A protein surface that mixes hydrocarbon with charge sets a binder two tasks: to cover the nonpolar side chains, and to leave the charged ones either paired or in water. The site considered here, on a helix-turn-helix transcriptional regulator from Bacillales, was such a surface, built of helices and loops in which leucine, isoleucine and valine lay among acidic and basic residues. The binder was a 93-residue miniprotein that met it with two helices. All structures and effects on binding were computed rather than measured, and they may be mistaken.

Target sequence: MSLGKRLKEAREKCGLSQKEAAEKLNITNKVLSTYERDYRDPDTETLKKLSDLYDVSTDFLLGRDQKKKHLSKLDETVNEAIEQLKNEETLLFMKDEEIDEETAHLIKQALINGIKYVDAMKKKE

Starting binder sequence: SIEKKRKKLKKKIKKYLTAKFPAKYGYKLIVEYLLAKAEEEGSSEEEKEKIVRIAKRLNKEWKKDYEKAKKEVMEENEELAKLIEEEEKKENN

Predicted complex (target, then binder):
């Protein structure tokens, strides 16, 4: 995931439009748009202001969060497999059943709990 | 009631799907994740063997839970079908 995509996601998570965020940073909407589209990189001082405004670390914006990086890749793999599971369901009375967000969350939780279980039991042995 | 049975069936379907995914995909996903992490941390071959051994035990439990959830969904669906048929007989009589 690029710096520009991370900036856009962080802004949207704060509920800010490009215009609103640019105003708070005292830059133009066009300049912020170039950062989010990877046309220009912000300098280090601007990157710091972005991280403060969006309440995220510069390490997160630069993709240096190793734990989150590993979990994000796992989450992508899980989502792809969930879509495959939806396509493979063969029980007739379930063909119209959609895997909703709650069920997808429970599936991801079960996997995360499995990872935690193995990690904990490994330490006891 | 039919509506009560339909809600119960929907709940069991969610449980079935939540059990089916780990049983079909979970072992490979967690082993690949944990072994990659162990390799990055410089873990010993003994530590990696522990990961696989414990994951195999978890996988047995996941498959057991899946088969139970599958049976429960199929039983609940059969019970709902019988109830619907019985209600149709009452309306015709």
């Amino acid at each position: 995931m690029s710096l520009g995509k991370r900036l856009k996601e962080a802004r949207e998570k704060c509920g800010l439009s490009q215009k609103e965020a640019a105003e708070k940073l005292n830059i133009t909407n066009k300049v912020l748009s170039t950062y989010e589209r990877d046309y220009r990189d912000p300098d280090t001082e601007t990157l710091k202001k972005l991280s403060d405004l969006y309440d995220v670390s510069t390490d997160f914006l630069l993709g240096r969060d190793q734990k989150k990086k590993h979990l994000s890749k796992l989450d992508e793999t899980v989502n792809e497999a969930i879509e495959q599971l939806k396509n493979e369901e063969t029980l007739l009375f379930m063909k119209d059943e959609e895997i909703d967000e709650e069920t997808a969350h429970l599936i991801k939780q079960a996997l995360i709990n499995g990872i935690k279980y193995v990690d904990a039991m490994k330490k006891k042995e | 009631s039919i509506e009560k049975k339909r809600k119960k069936l929907k709940k069991k379907i969610k449980k079935y799907l939540t059990a089916k995914f780990p049983a079909k995909y979970g072992y490979k996903l967690i082993v690949e994740y944990l072994l990659a992490k162990a390799e990055e941390e410089g873990s010993s071959e003994e530590e990696k063997e522990k990961i696989v051994r414990i994951a195999k035990r978890l996988n047995k439990e996941w498959k057991k839970d899946y088969e139970k959830a599958k049976k429960e969904v199929m039983e609940e669906n059969e019970e709902l079908a019988k109830l619907i048929e019985e209600e149709e007989k009452k309306e015709n009589n």

Every edit was made in the binder, and each mutant was compared with the parent sequence, meaning the best design up to that point.

Once Ile54→Phe was in the sequence, predicted affinity was far lower. The isoleucine, on the second helix, had nestled among target Tyr117, Val118, Met121, Lys122 and Glu125. The mutant could not be placed reliably on the target, which suggested that a rigid aromatic ring did not fit this enclosed space.

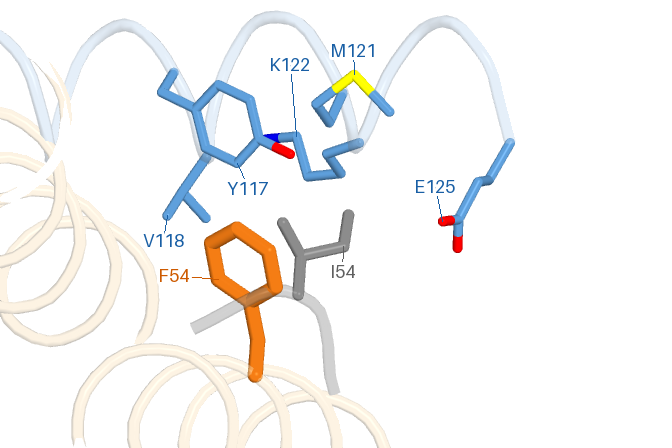
Ile54→Phe is overlaid on the parent pose near target Tyr117, Val118, Met121 and Lys122, with the old side chain gray, the new one orange and target residues blue. Each close-up shows one of several predicted models, with close polar atoms joined by dashes; only those that persist from model to model count as bonds in the text.

Carrying Leu17→Phe/Tyr25→Gln/Leu34→Val/Arg57→Phe, the binder was predicted to attach much less firmly. Leu17 had touched target Met94, Leu34 target Val118, and Tyr25 target Ala81 and Leu85. Tyr25 had also hydrogen-bonded to target Glu88, while Arg57 paired with target Glu125. No dependable complex emerged, and the edits could not be judged separately.

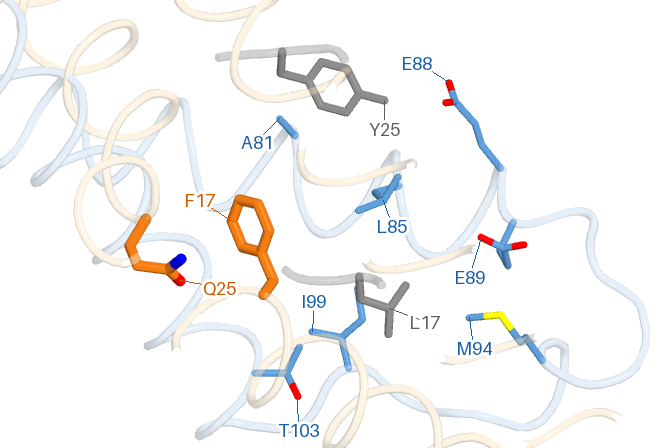
Tyr25→Gln and Leu17→Phe are overlaid on the parent pose near target Ala81, Leu85, Glu88 and Met94.

With Ile13→Trp/Tyr16→Lys/Tyr33→Ala/Ile54→Phe on the binder, modelled binding was sharply down and the pose uncertain. Ile13 and Tyr16 had flanked target Met94, and Tyr33 had covered target His70, Leu74 and Ile115. Because Ile54→Phe alone had already been so damaging, little could be learned about its companions.

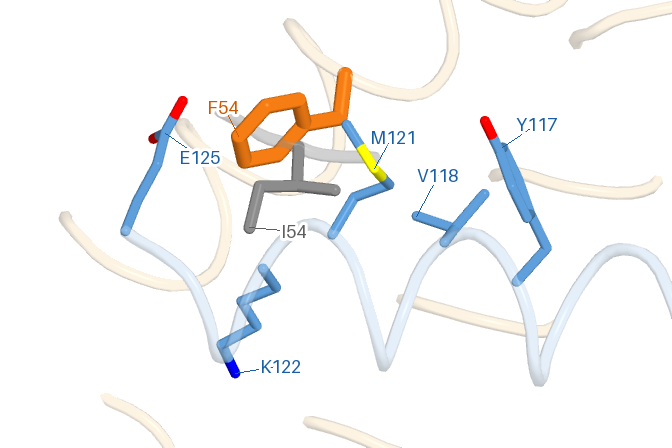
Ile54→Phe is shown with target Tyr117, Val118, Met121, Lys122 and Glu125.

The mutant Leu58→Gly gave a large predicted loss of affinity. Leucine had lain against target Gly114 and Tyr117, whereas glycine only grazed the tyrosine. A glycine in a target helix leaves a hollow for a partner to fill, and this edit probably emptied it, perhaps also loosening the binder's own helix.

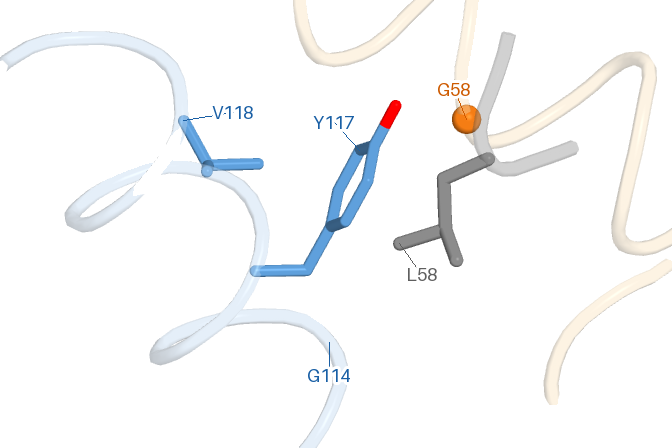
Leu58→Gly is shown with target Gly114, Tyr117 and Val118.

Judged against the parent sequence, the Leu17→Gln/Phe21→Tyr/Glu40→Asp/Ile54→Val mutant had a far looser predicted hold, with no trustworthy pose. Phe21 had sat among target Val78, Ala81, Ile82, Leu85 and Ile107, and Glu40 had hydrogen-bonded to target His70. Putting polar groups into nonpolar contacts at 17 and 21 may have been costly, as may shortening residue 54.

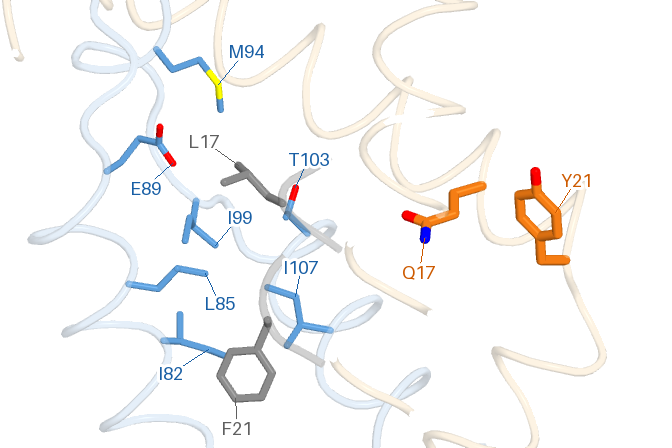
Phe21→Tyr and Leu17→Gln are overlaid on the parent pose near target Ile82, Leu85, Met94 and Ile107.

After Thr18→Ile/Ile30→Phe/Ile51→Leu/Ile54→Leu were introduced, computed affinity fell steeply and the binder found no definite position. Thr18 had met target Leu106, Ile30 target Leu111 and Ile115, and Ile51 target Lys122. All the replacements were hydrophobic, so a mismatch of shape seemed likely, although its location was unresolved.

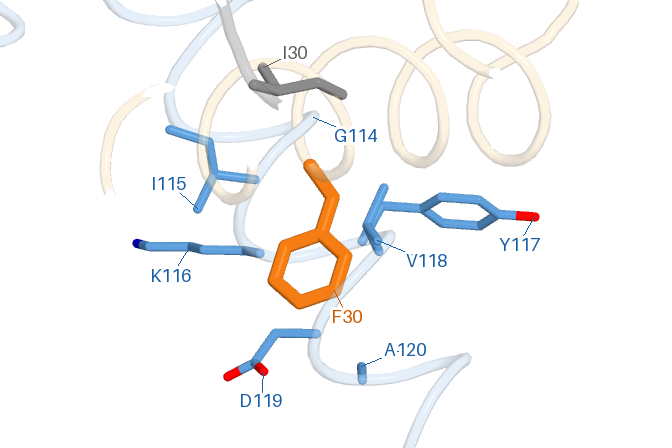
Ile30→Phe is overlaid on the parent pose beside target Gly114, Ile115 and Val118.

Bearing Lys37→Leu, the binder was expected to attach more firmly. The lysine, on the first helix, had merely brushed target Asp119, while leucine rested against target Lys67 and His70. Even these polar residues offer a methylene chain and a ring face, and covering them plausibly explained the gain. Nearby, binder Glu40 exchanged its hydrogen bond to His70 for packing and formed a backbone hydrogen bond with target Met1. This mutant became the parent sequence.

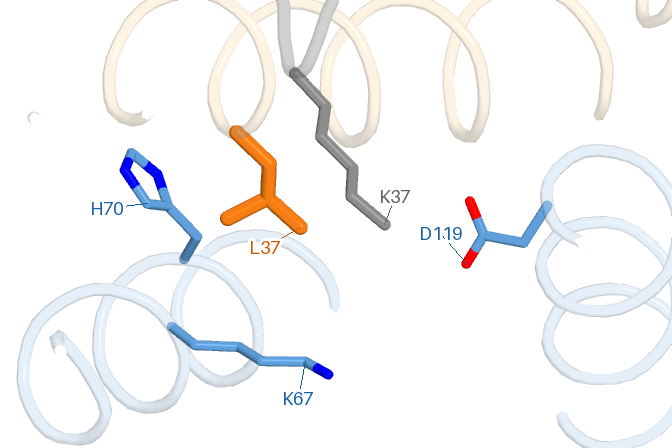
Lys37→Leu is shown with target Lys67, His70 and Asp119.

Thr18→Arg/Leu29→Ile/Glu39→Arg/Asn77→Ser on the binder sent predicted binding far down. Leu29 had contacted target Leu74 and Thr77, Asn77 had met target Phe93, and Glu39 had scarcely reached target Met1. A charge placed beside target Leu106 by Arg18 was one possible cause, but no credible pose was available to check it.

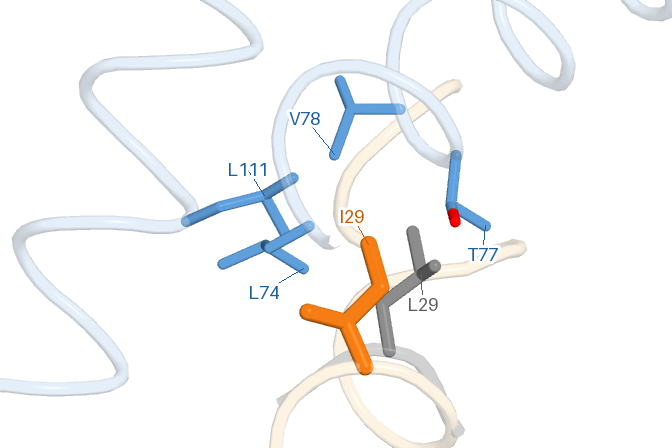
Leu29→Ile is overlaid on the parent pose near target Leu74, Thr77, Val78 and Leu111.

For the mutant Lys14→Gln/Leu17→Thr/Glu47→Tyr/Leu58→Ile, the prediction was a severe loss of affinity and an unsettled complex. Lys14 had formed salt bridges with target Asp100 and Glu102, which neutral glutamine could not reproduce. The leucines facing target Met94 and Tyr117 were reshaped at the same time, while Glu47 had had only a faint contact with target Lys122 to lose.

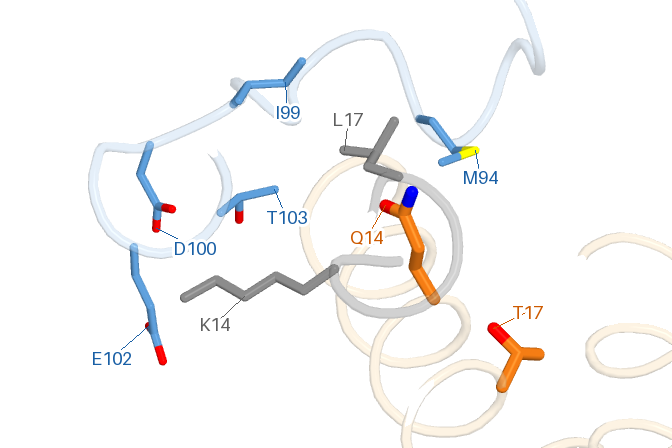
Lys14→Gln and Leu17→Thr are overlaid on the parent pose near target Met94, Asp100 and Glu102.

Relative to the parent sequence, the Lys15→Arg/Phe21→Leu/Lys24→Arg/Ala55→Met mutant's modelled hold was much looser, and its placement doubtful. Lys15 had had no lasting partner, and arginine preserved the charge with which Lys24 had paired with target Glu88. Suspicion therefore fell on removing the Phe21 ring from its nonpolar cluster, or on crowding target Val118, which Ala55 had just reached.

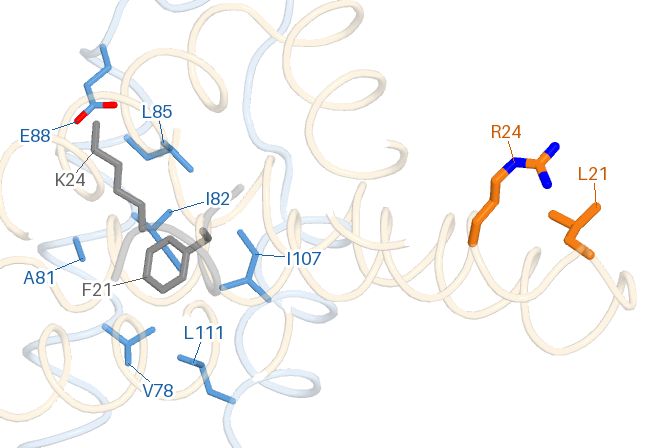
Phe21→Leu and Lys24→Arg are overlaid on the parent pose near target Ile82, Leu85, Glu88 and Ile107.

Once Pro22→Leu/Leu34→Gln/Glu40→Asp/Glu87→Gln were in the sequence, predicted affinity was higher. Proline had hardly met target Ala110, whereas Leu22 lay against both Ala110 and Leu111. Gln34 kept the contact with target Val118 and added hydrogen bonds to target Asp119 and the backbone of Ile115. Asp40 hydrogen-bonded to target His70, and residue 87 remained without a stable partner. Elsewhere, binder Thr18 shifted from target Leu106 to Ile107, and Phe21 lost target Val78 and Leu111. The gain belonged to the set as a whole, which was carried forward as the new parent sequence.

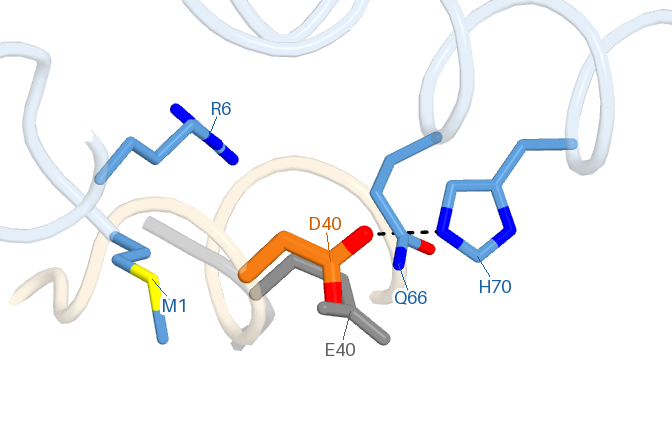
Glu40→Asp is shown with target Met1, Arg6, Gln66 and His70.

Carrying Leu22→Gln, the binder was predicted to attach with about equal firmness. Glutamine gave up target Leu111 but stayed against Ala110 and hydrogen-bonded to its backbone. The polar contact apparently compensated for the lost packing, and the parent sequence kept its leucine.

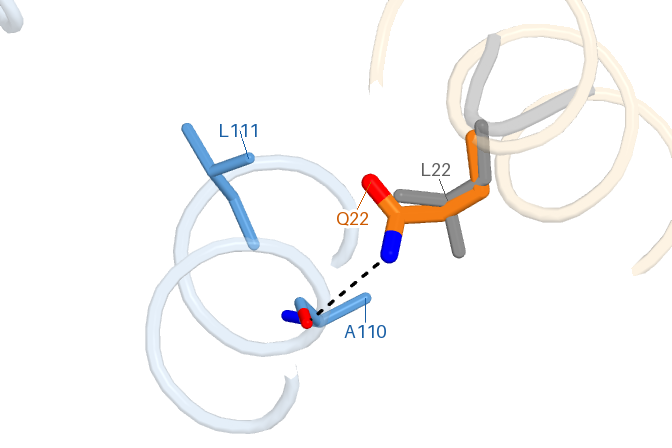
Leu22→Gln is shown with target Ala110 and Leu111.

With Arg53→Ser on the binder, computed binding was essentially flat, and the edit was not adopted. The salt bridge to target Glu125 vanished, and serine found no substitute. An ion pair at the target's chain end was probably worth little in competition with water, especially with binder Lys50 and Arg57 also at hand.

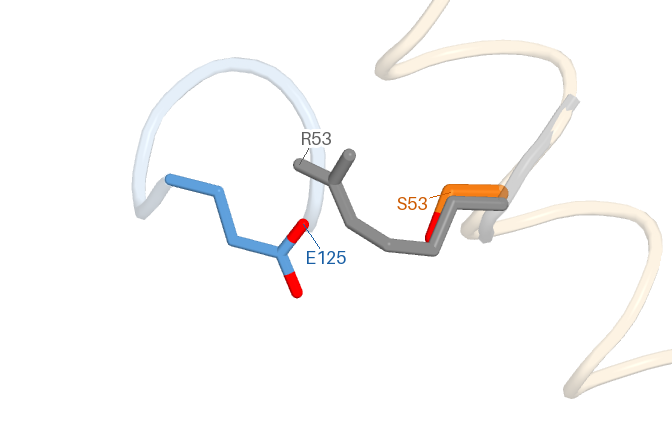
Arg53→Ser is shown with target Glu125.

The mutant Lys14→Ser/Lys20→Tyr/Leu37→Lys/Leu58→Tyr gave a predicted loss of affinity. Ser14 kept a hydrogen bond to target Thr103 but lost the salt bridges to Asp100 and Glu102. Tyr20 stayed on target Leu85 and traded a salt bridge with Glu88 for contact with Leu91, while Tyr58 still covered target Gly114 and Tyr117. Lys37 paired with target Asp119 but left Lys67, reversing an edit that had helped alone. That reversal and the lost ion pairs could each have contributed.

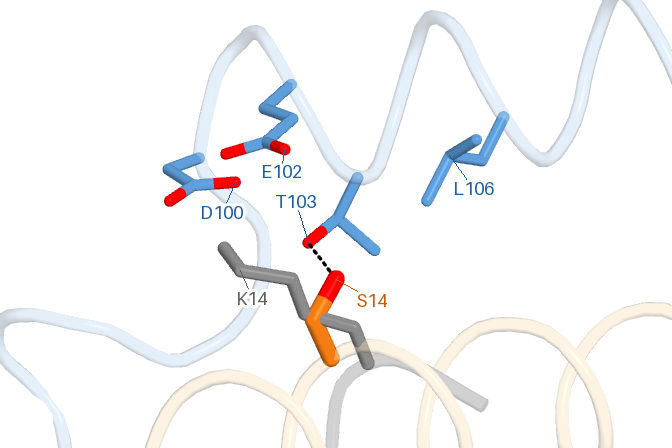
Lys14→Ser is shown with target Asp100, Glu102, Thr103 and Leu106.

Judged against the parent sequence, the Asp40→Glu mutant's predicted hold was neither firmer nor looser, so aspartate stayed. Glutamate retained the backbone bond to target Met1 and the packing against His70, but not the hydrogen bond to His70. Some distant polar contacts also rearranged. The result suggested that Glu40→Asp had contributed little to the earlier joint gain.

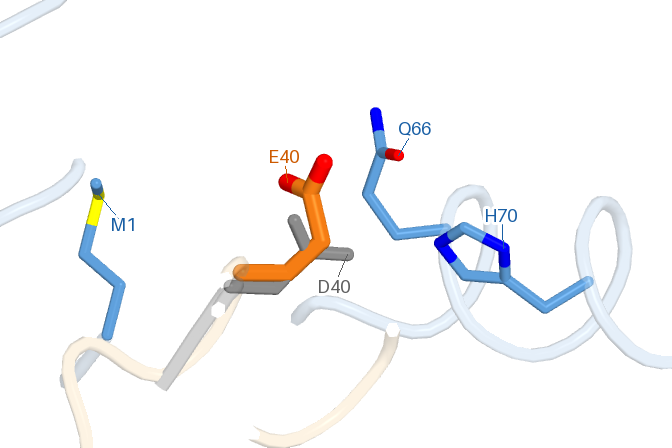
Asp40→Glu is shown with target Met1, Gln66 and His70.

With Phe21→Met/Tyr25→Val/Leu29→Lys/Asn77→Phe in the sequence, expected affinity was far lower. Met21 reached target Leu111 but lost Ile82, and Val25 lost both target Leu85 and the hydrogen bond to Glu88. Lys29 abandoned target Leu74, Val78 and Leu111, gaining a salt bridge with Glu80, while Phe77 simply kept the contact with target Phe93. Binder Lys20 and Lys24 also parted from Glu88. The new ion pair seemed poor compensation for thinning the nonpolar core.

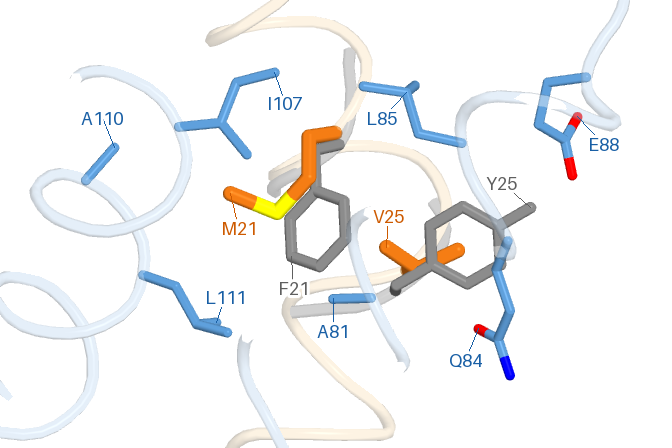
Phe21→Met and Tyr25→Val are shown with target Ala81, Gln84, Leu85, Glu88 and Ile107.

Bearing Thr18→Trp, the binder was modelled as attaching less firmly. Tryptophan touched target Ile107, as threonine had. Binder Ile13 gained target Phe93, but Lys14 lost its packing against target Glu102 and Leu106, and Leu17 drew away from target Thr103. The large ring may have propped this part of the interface open.

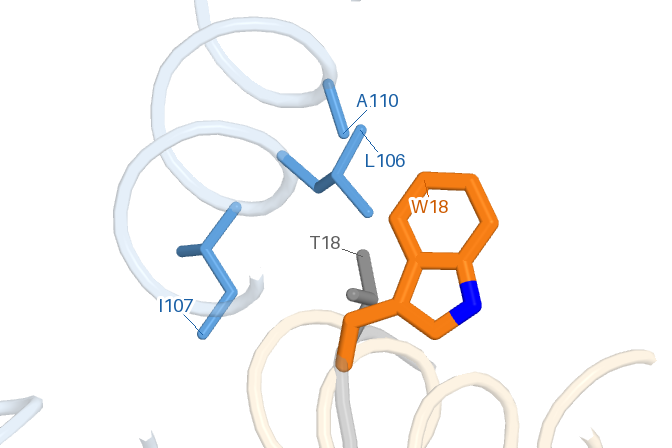
Thr18→Trp is shown with target Leu106, Ile107 and Ala110.

Leu22→Trp on the binder brought predicted binding down. The indole kept target Ala110 and Leu111 and added a hydrogen bond to the backbone of Ile107, yet binder Lys14, Leu17 and Leu29 lost target Leu106, Thr103 and Leu111, respectively. Since leucine and glutamine had served equally here, size appeared to matter more than polarity.

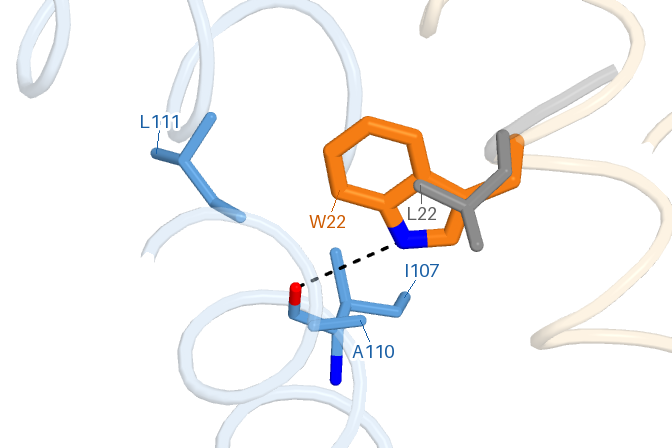
Leu22→Trp is shown with target Ile107, Ala110 and Leu111.

The mutant Ala36→Gly gave roughly unchanged predicted affinity and was not retained. Alanine's methyl group had touched target His70, whereas glycine met that residue through a backbone hydrogen bond. One small interaction had apparently replaced another.

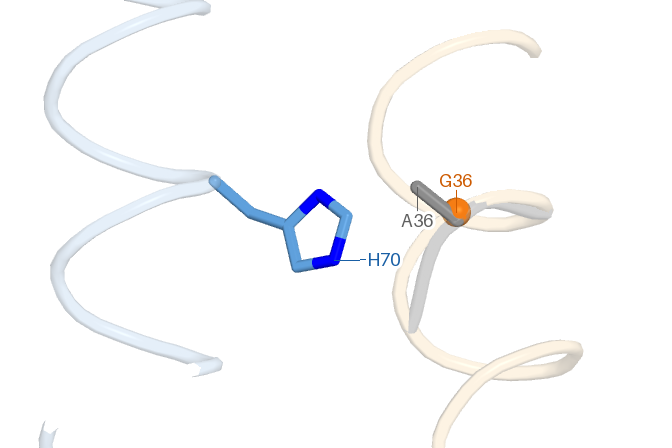
Ala36→Gly is shown with target His70.

The best design overall thus differed from the start by Pro22→Leu/Leu34→Gln/Lys37→Leu/Glu40→Asp/Glu87→Gln. It was predicted to bind far better than the starting binder, through a confidently modelled interface.

Final binder sequence: SIEKKRKKLKKKIKKYLTAKFLAKYGYKLIVEYQLALAEDEGSSEEEKEKIVRIAKRLNKEWKKDYEKAKKEVMEENEELAKLIEEQEKKENN

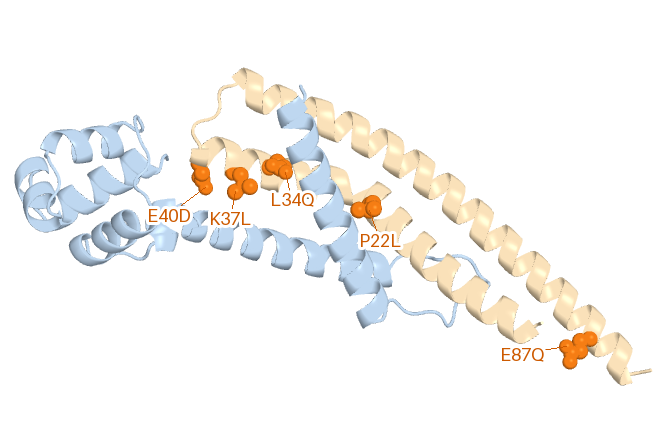
The whole final complex is shown with the target pale blue, the binder pale orange and the side chains that differ from the start as orange spheres.

The predictions favored a closely fitted nonpolar core. On the binder's second helix, that meant isoleucine at 54, beside target Val118 and Met121, and a substantial side chain such as leucine at 58, over target Gly114 and Tyr117. On the first helix, leucine at 37 was preferred against target Lys67 and His70. Leu17, Phe21, Tyr25, Leu29, Ile30 and Tyr33 covered much of the remaining hydrophobic surface, although they were altered only in groups and their separate worth remained uncertain.

Around that core, the favored design placed binder Lys14 by target Asp100 and Glu102, Lys20 and Lys24 by target Glu88, and Gln34 by target Asp119, again without individual tests. Binder position 22 accepted a medium-sized side chain, polar or not, position 40 took either acid, and Ala36 and Arg53 could be trimmed with little effect. The predictions argued against phenylalanine at 54, glycine at 58 and tryptophan at 18 or 22, and more tentatively against giving up buried nonpolar contacts for a new salt bridge.